A nanobody against a Leptospira WGR domain

The surface this nanobody covers runs from a helix, across the neighbouring loops, to the edge of a sheet, and it is rich in lysine. It belongs to our target, a WGR domain protein from Leptospira. Nobody has measured binding here: every structure and outcome is a computer prediction.

The target sequence: MKHYLTFQDDKSDKFWQIEVSENSFTVTYGKTGTSGQTQIKTFDDKEICLKEAKKLLSEKLKKGYVETDPPISSTSSDSSKKKTQLPQKLLFLKQNQK

The starting nanobody: QVQLVESGGGLVQAGGSLRLSCAASGRTISDDSVGWFRQAPGKERDIVAAISGNGSRTYYADSVKGRFTISRDNAKNTVYLQMNSLKPEDTAVYYCNAENEPLEGGTTYNSWGQGTQVTVSS

Backbone model:
Amino acid sequence: MKHYLTFQDDKSDKFWQIEVSENSFTVTYGKTGTSGQTQIKTFDDKEICLKEAKKLLSEKLKKGYVETDPPISSTSSDSSKKKTQLPQKLLFLKQNQK
Amino acid sequence: QVQLVESGGGLVQAGGSLRLSCAASGRTISDDSVGWFRQAPGKERDIVAAISGNGSRTYYADSVKGRFTISRDNAKNTVYLQMNSLKPEDTAVYYCNAENEPLEGGTTYNSWGQGTQVTVSS
Repeated sequence: MKHYLTFQDDKSDKFWQIEVSENSFTVTYGKTGTSGQTQIKTFDDKEICLKEAKKLLSEKLKKGYVETDPPISSTSSDSSKKKTQLPQKLLFLKQNQK
Repeated sequence: QVQLVESGGGLVQAGGSLRLSCAASGRTISDDSVGWFRQAPGKERDIVAAISGNGSRTYYADSVKGRFTISRDNAKNTVYLQMNSLKPEDTAVYYCNAENEPLEGGTTYNSWGQGTQVTVSS
């Protein structure tokens, strides 16, 4: 199960994505066109996970999110080393994001 | 940071009406999608109604269509739920939820109020 949703109007431009893998789902969200932020939730079993994921998806659609195609990206995954111990410039950028 | 305060709940006889308010402070929610949810004892939380930031989209659960109306007054930074023809099945704690617009690199917050009890007696 994988769904990519957007919410766009004259004041909003954001996305929400959910992907189910076994007994966990991963939610990615943020401003459209950014990598966003990711949250993972793990459940006791696969059926509970899928039920909760479908409930969240249904709630987003009811709020006015619309399912669209995700942005095309040849390198959508994070660089594992750069997300934790960053070079001086990236660390500076992190401090300024606050 | 946004604070949401629900009000307007209470005890009402079947067939009666209540108007719930979700008043926001700390920031403007006029751009936010706002939803009313309810949770009855022993039940899961369900979405009841929702309204988009610009007000052009609304949603109603089938169980409340024709009886409930969601609206927003952005000048007062408030979202309302008008509940008419109330039934005992509408008994629940009602929560409002606002979802902010994320800035670049920022976090989307799903802000919830404390809830307001609605009890419909037969």

Numbering runs sequentially along each chain, without an antibody scheme. At the outset, the binder's framework lies against the target helix, with E44 pairing with target K51 and K55, and R45 with target E59. CDR1 reaches target K11, CDR2 meets target K62 and K63, and CDR3 extends to target K14 and Y29. Each step swaps binder residues in the best design so far, the incumbent, and only an improvement is carried forward.

1. We begin with S33T in CDR1 and N110D in CDR3. S33 grazes target K63, while N110 has no stable partner. The pair is predicted to bind better and becomes the incumbent. T33 packs against K63, D110 comes near it, and binder E99 gains a salt bridge to it. Both an added methyl and an added negative charge plausibly suit this lysine.

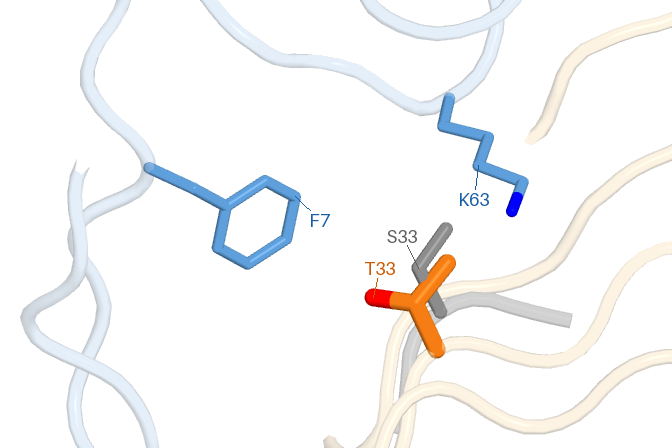
S33T beside target F7 and K63, with the old side chain gray, the new one orange and target residues blue. Each close-up shows one of several predicted models, with close polar atoms joined by dashes; the text goes by what most predictions agree on, which may be fewer bonds.

2. Next come R57Y, E101P and T108G. R57 rests on target F7 and hydrogen-bonds to the backbone of Q8 and G64; E101 engages target S12 and K14; T108 brushes target K14, Y29 and G30. Predicted binding is about the same, so the incumbent stays. In a shifted pose, Y57 lies along target K62 to G64, but the E101 salt bridge to K14 is gone. Gains and losses may cancel.

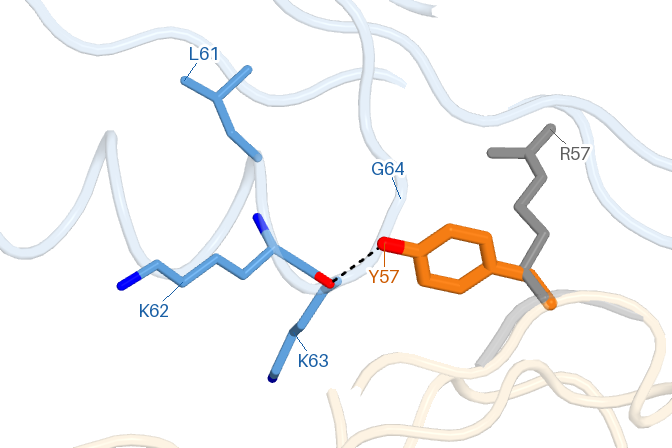
R57Y with target L61 to G64, the old binder overlaid on the new pose.

3. Now take G53I, Y59R and T108I. G53 skims target K11, Y59 packs against target K62, and T108 lightly meets the sheet around target Y29. This variant is predicted to bind far worse. No reliable pose emerges, though an arginine beside a lysine is one possible liability.

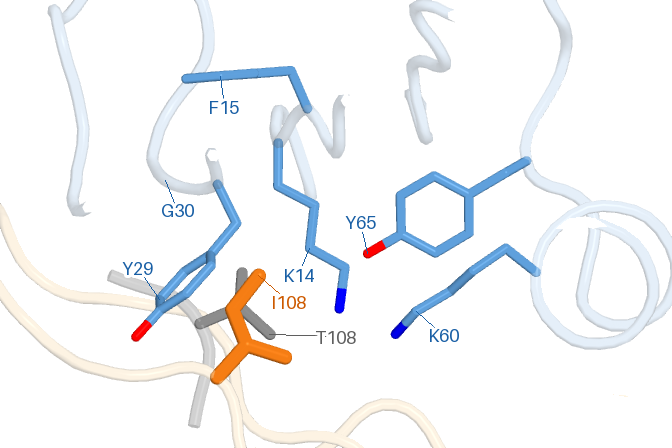
T108I near target K14, Y29, G30 and K60.

4. G53L, R57E and E99L change the glycine near target K11, the arginine on target F7, and a glutamate bridging target K14, K60 and K63. The model predicts far worse binding and cannot place the binder with confidence. Leucine cannot make those salt bridges, a likely cost, although the other swaps may contribute.

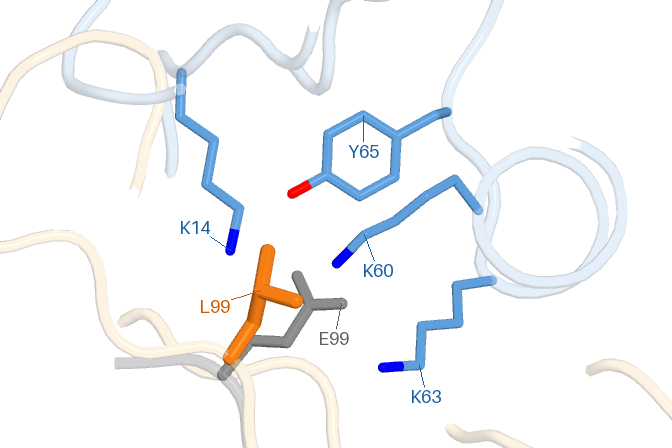
E99L overlaid on the earlier pose, with target K14, K60, K63 and Y65.

5. Here we have D31E, T33S and E101D. D31 pairs with target K11, T33 packs against target K63, and E101 reaches target S12 and K14. Together they are predicted to bind far worse, with no dependable pose. Every charge is preserved, which suggests that side-chain size and reach matter too.

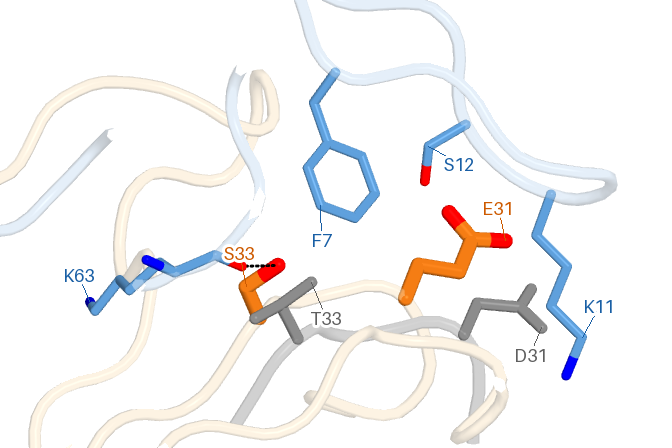
D31E and T33S with target F7, K11, S12 and K63.

6. G53N, Y59F and E101D alter the binder's contacts with target K11, K62, and S12 and K14, respectively. Again the prediction is far worse binding, and the placement is uncertain. The shorter acid might fall short of K14, but the lost glycine and tyrosine hydroxyl are suspects as well.

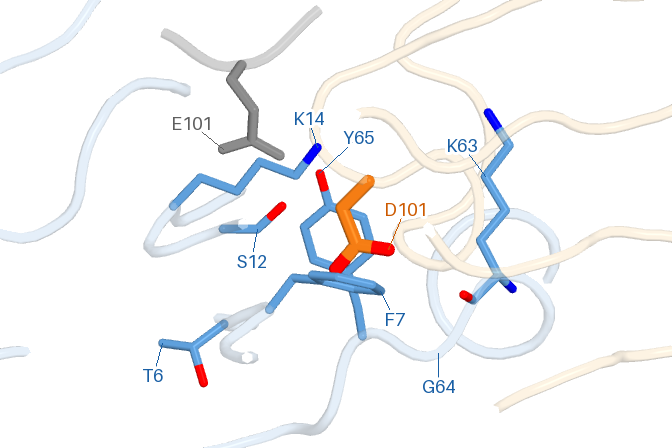
E101D overlaid on the earlier pose, near target S12 and K14.

7. N100D, P102S and Y109G all fall in CDR3. N100 just reaches target K14, P102 packs against target K14, G30 and K31, and Y109 has no lasting contact. The trio is predicted to bind better, giving a new incumbent. The pose moves: S102 makes a backbone hydrogen bond to target Y29, which D100 and G109 also approach. Removing a proline and a bulky ring may let the loop settle onto the sheet.

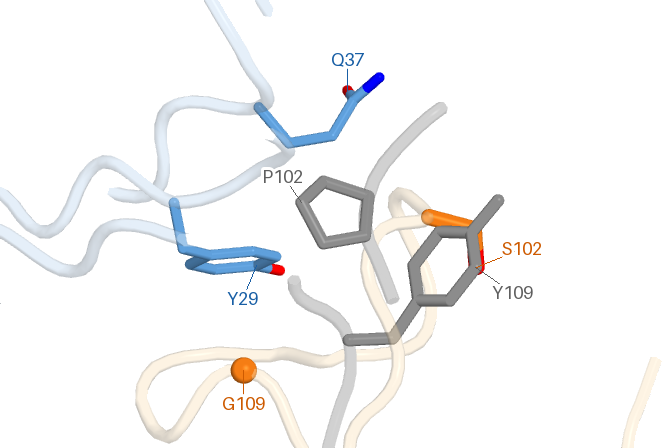
P102S and Y109G with target Y29 and Q37, the old binder overlaid on the new pose.

8. Consider L103D with G105F, where the leucine rests on target Q37 and the glycine grazes target Y29. Far worse binding is predicted. Without a trustworthy pose, we can only suspect that a ring in place of glycine disturbs the loop.

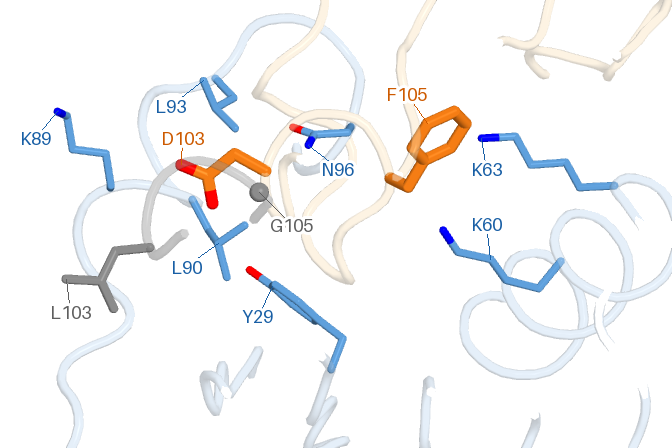
L103D and G105F overlaid on the earlier pose, with target Y29, K60 and K63.

9. G109V stands alone, replacing a glycine in light contact with target Y29 and K60. It is predicted to bind worse. Valine does pack against Y29, but the pose shifts, and the binder loses contacts with target W16, G30 and Q37. The loop apparently needs glycine's small size or flexibility here.

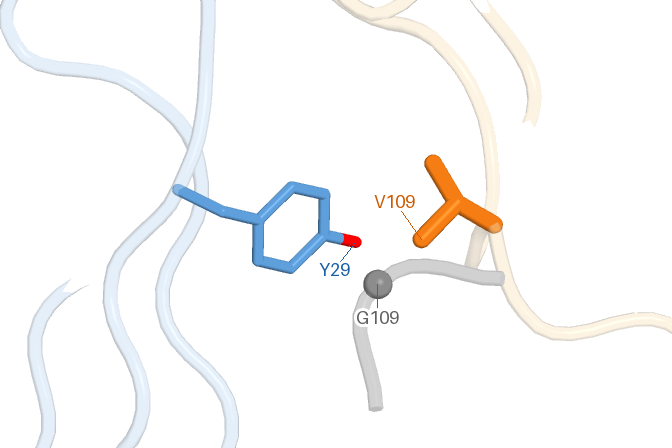
G109V beside target Y29.

10. G53A, L103I and G109S are modest changes to residues near target K11, Q37, and Y29 and K60, respectively. The result is predicted to bind far worse and has no convincing pose. Two glycines gain side chains at once, so lost backbone freedom is a possible cause.

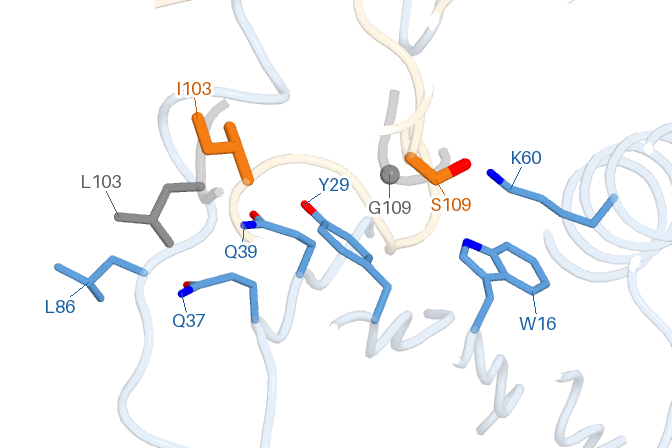
L103I and G109S overlaid on the earlier pose, with target W16, Y29, Q37 and K60.

11. In CDR2, R57N and Y59E replace the hydrogen bond to the backbone of target G64 and the ring against target K62. The model expects far worse binding and offers no firm pose. An acid might seem a natural partner for K62, but a ring along the lysine's hydrocarbon stem may matter more.

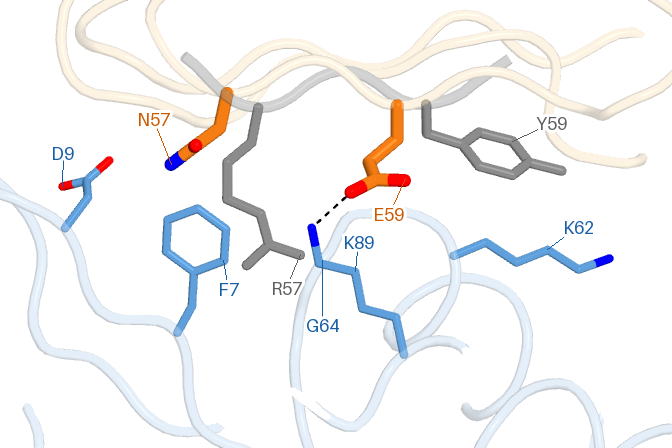
R57N and Y59E with target F7, D9, K62 and G64.

12. S30K, N54P and L103F touch all three CDRs. S30 skims target K11, N54 hydrogen-bonds to target D10, and L103 sits on target Q37. This combination is predicted to bind worse. In an altered pose, F103 packs against target K14 and Y29 to K31, but the new lysine finds no partner and proline loses the D10 bond. Those polar losses may outweigh the packing.

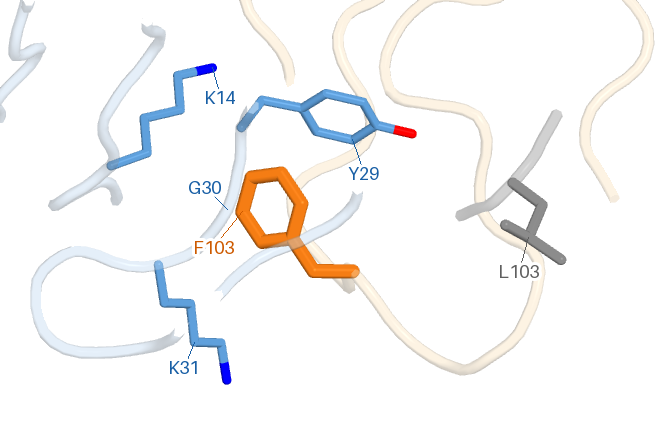
L103F with target K14 and Y29 to K31, the old binder overlaid on the new pose.

13. Y59W enlarges the ring that packs against target K62. By itself, it is predicted to bind far worse. Tryptophan still meets K62, while the pose shifts and binder E101 leaves target G30. These contacts hardly explain so large a drop, but tyrosine seems the better fit.

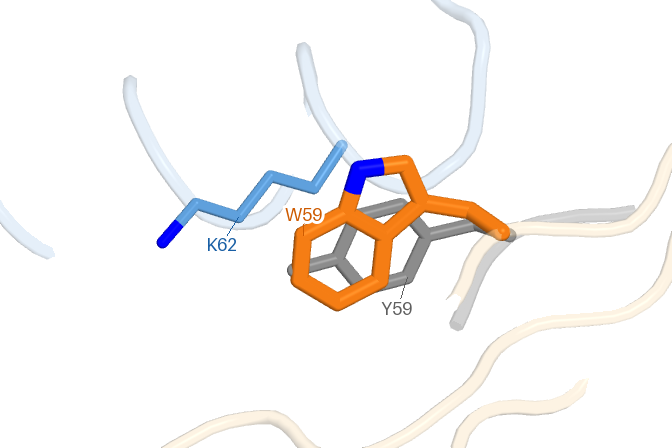
Y59W beside target K62.

14. We turn to D31E and D100M. D31 packs against target K11 and bonds through its backbone to target S12; D100 grazes target Y29. The pair is predicted to bind far worse. E31 keeps both contacts, but M100 finds none, and a shifted CDR3 loses contacts with target Y29, G30 and Q37. The aspartate at 100 may help hold the loop, though neither swap is tested alone.

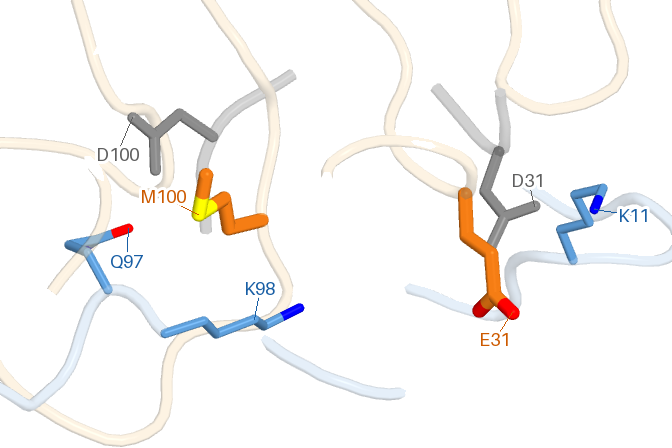
D31E and D100M with target K11, Q97 and K98.

15. E101D, T107V and D110W come next. E101 pairs with target K31, T107 lightly touches the patch around target F25 and K41, and D110 bridges target K60 and K63. Predicted binding is far worse, with no secure pose. Trading two salt bridges for a bulky neutral ring is a likely contributor.

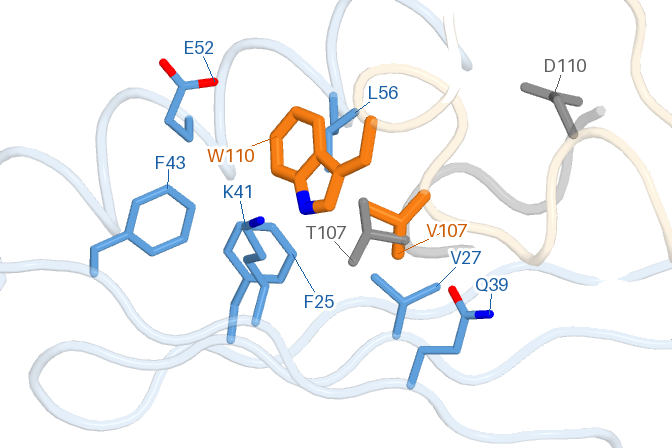
T107V and D110W with target F25, V27, K41 and L56.

16. G53D and G106K replace one glycine near target K11 and another whose backbone bonds to target Y29. The variant is predicted to bind far worse, and its pose is unresolved. Every replacement of G53 so far has fared this way, always alongside other swaps, which hints that the position wants no side chain.

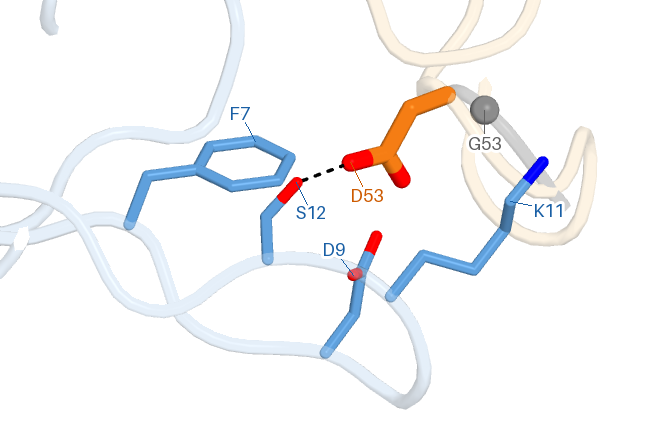
G53D with target F7, D9, K11 and S12.

17. R57Y returns on its own, replacing the arginine that bonds to the backbone of target G64. It is predicted to bind better and takes over as incumbent. Tyrosine hydrogen-bonds to the backbone of target K62 and G64 and packs along K62 to G64. It probably helps by covering the helix end while removing a positive charge near lysines. In step 2, its companions or the different CDR3 may have masked this benefit.

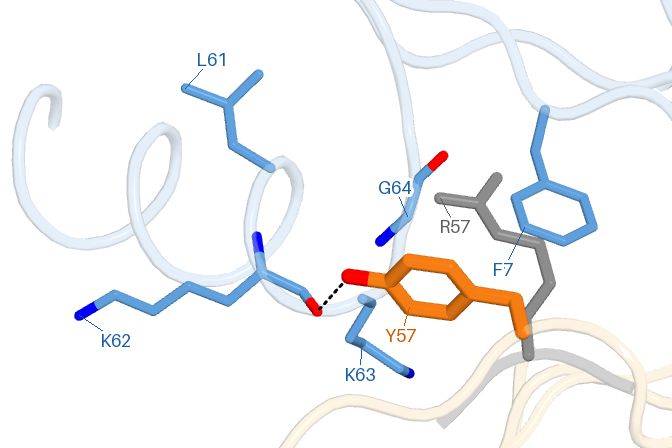
R57Y with target F7 and L61 to G64.

18. Now pair N54S with T108D. N54 bonds to target D10 and packs against D10 and K11; T108 makes backbone hydrogen bonds to target W16 and K60. The model predicts worse binding. S54 bonds to target D9 instead, and D108 keeps the W16 bond and meets target L56, while CDR3 loses contacts with target F25, Y29 and G30. Reduced coverage of the D10 loop may be part of the cost.

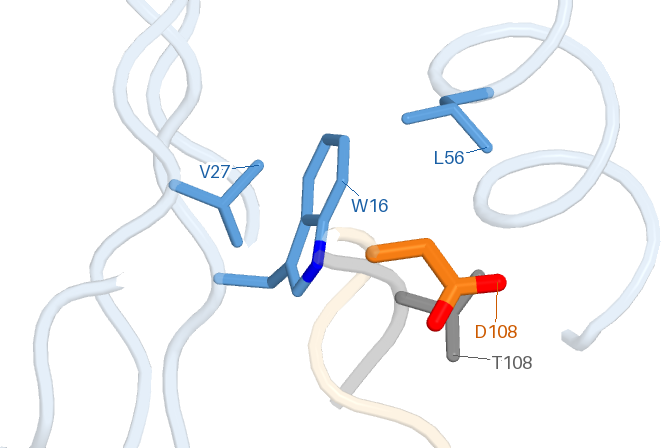
T108D with target W16, V27 and L56.

19. L103G, T107S and T108D change residues that contact target Q37, F25 and K41, and W16 and K60, respectively. This design is predicted to bind better and becomes the incumbent. G103 makes a backbone hydrogen bond to target Q39, S107 keeps the threonine's packing, and binder D100 now bonds to target Y29. D108 meets L56 again, despite lying near the like charge of target E59. Since T108D also appears in step 18, its value is unclear; the smaller neighbours may let the loop reseat.

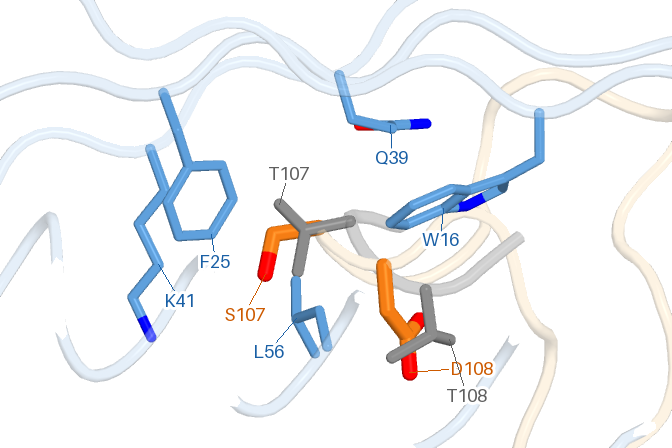
T107S and T108D with target W16, F25, Q39, K41 and L56.

That incumbent is the best design overall and is predicted to bind far better than the start. It carries S33T, R57Y, N100D, P102S, L103G, T107S, T108D, Y109G and N110D.

Its sequence: QVQLVESGGGLVQAGGSLRLSCAASGRTISDDTVGWFRQAPGKERDIVAAISGNGSYTYYADSVKGRFTISRDNAKNTVYLQMNSLKPEDTAVYYCNAEDESGEGGSDGDSWGQGTQVTVSS

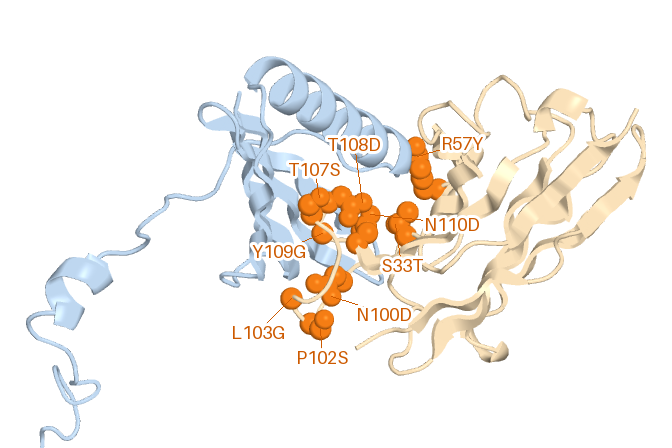
The final complex, target pale blue and binder pale orange, with side chains that differ from the start as orange spheres.

So what does this target want? The predictions favor acids facing its lysines: binder E99 at target K14, D110 at target K60 and K63, and framework E44 at target K51 and K55. They favor close packing at the helix end, with binder T33, Y57 and Y59 around target K62 to G64, and hydrogen bonds from binder N54 to target D9 and D10. Across the sheet, they favor a CDR3 of small and polar residues, with D100 on target Y29, G103 at target Q39 and S107 against target F25 and K41.

The clearest things to avoid in the binder, from single swaps, are tryptophan at 59 and valine at 109. Combined swaps also argue, less firmly, against replacing G53, shortening E101, lengthening D31, or making positions 99, 100 and 110 hydrophobic.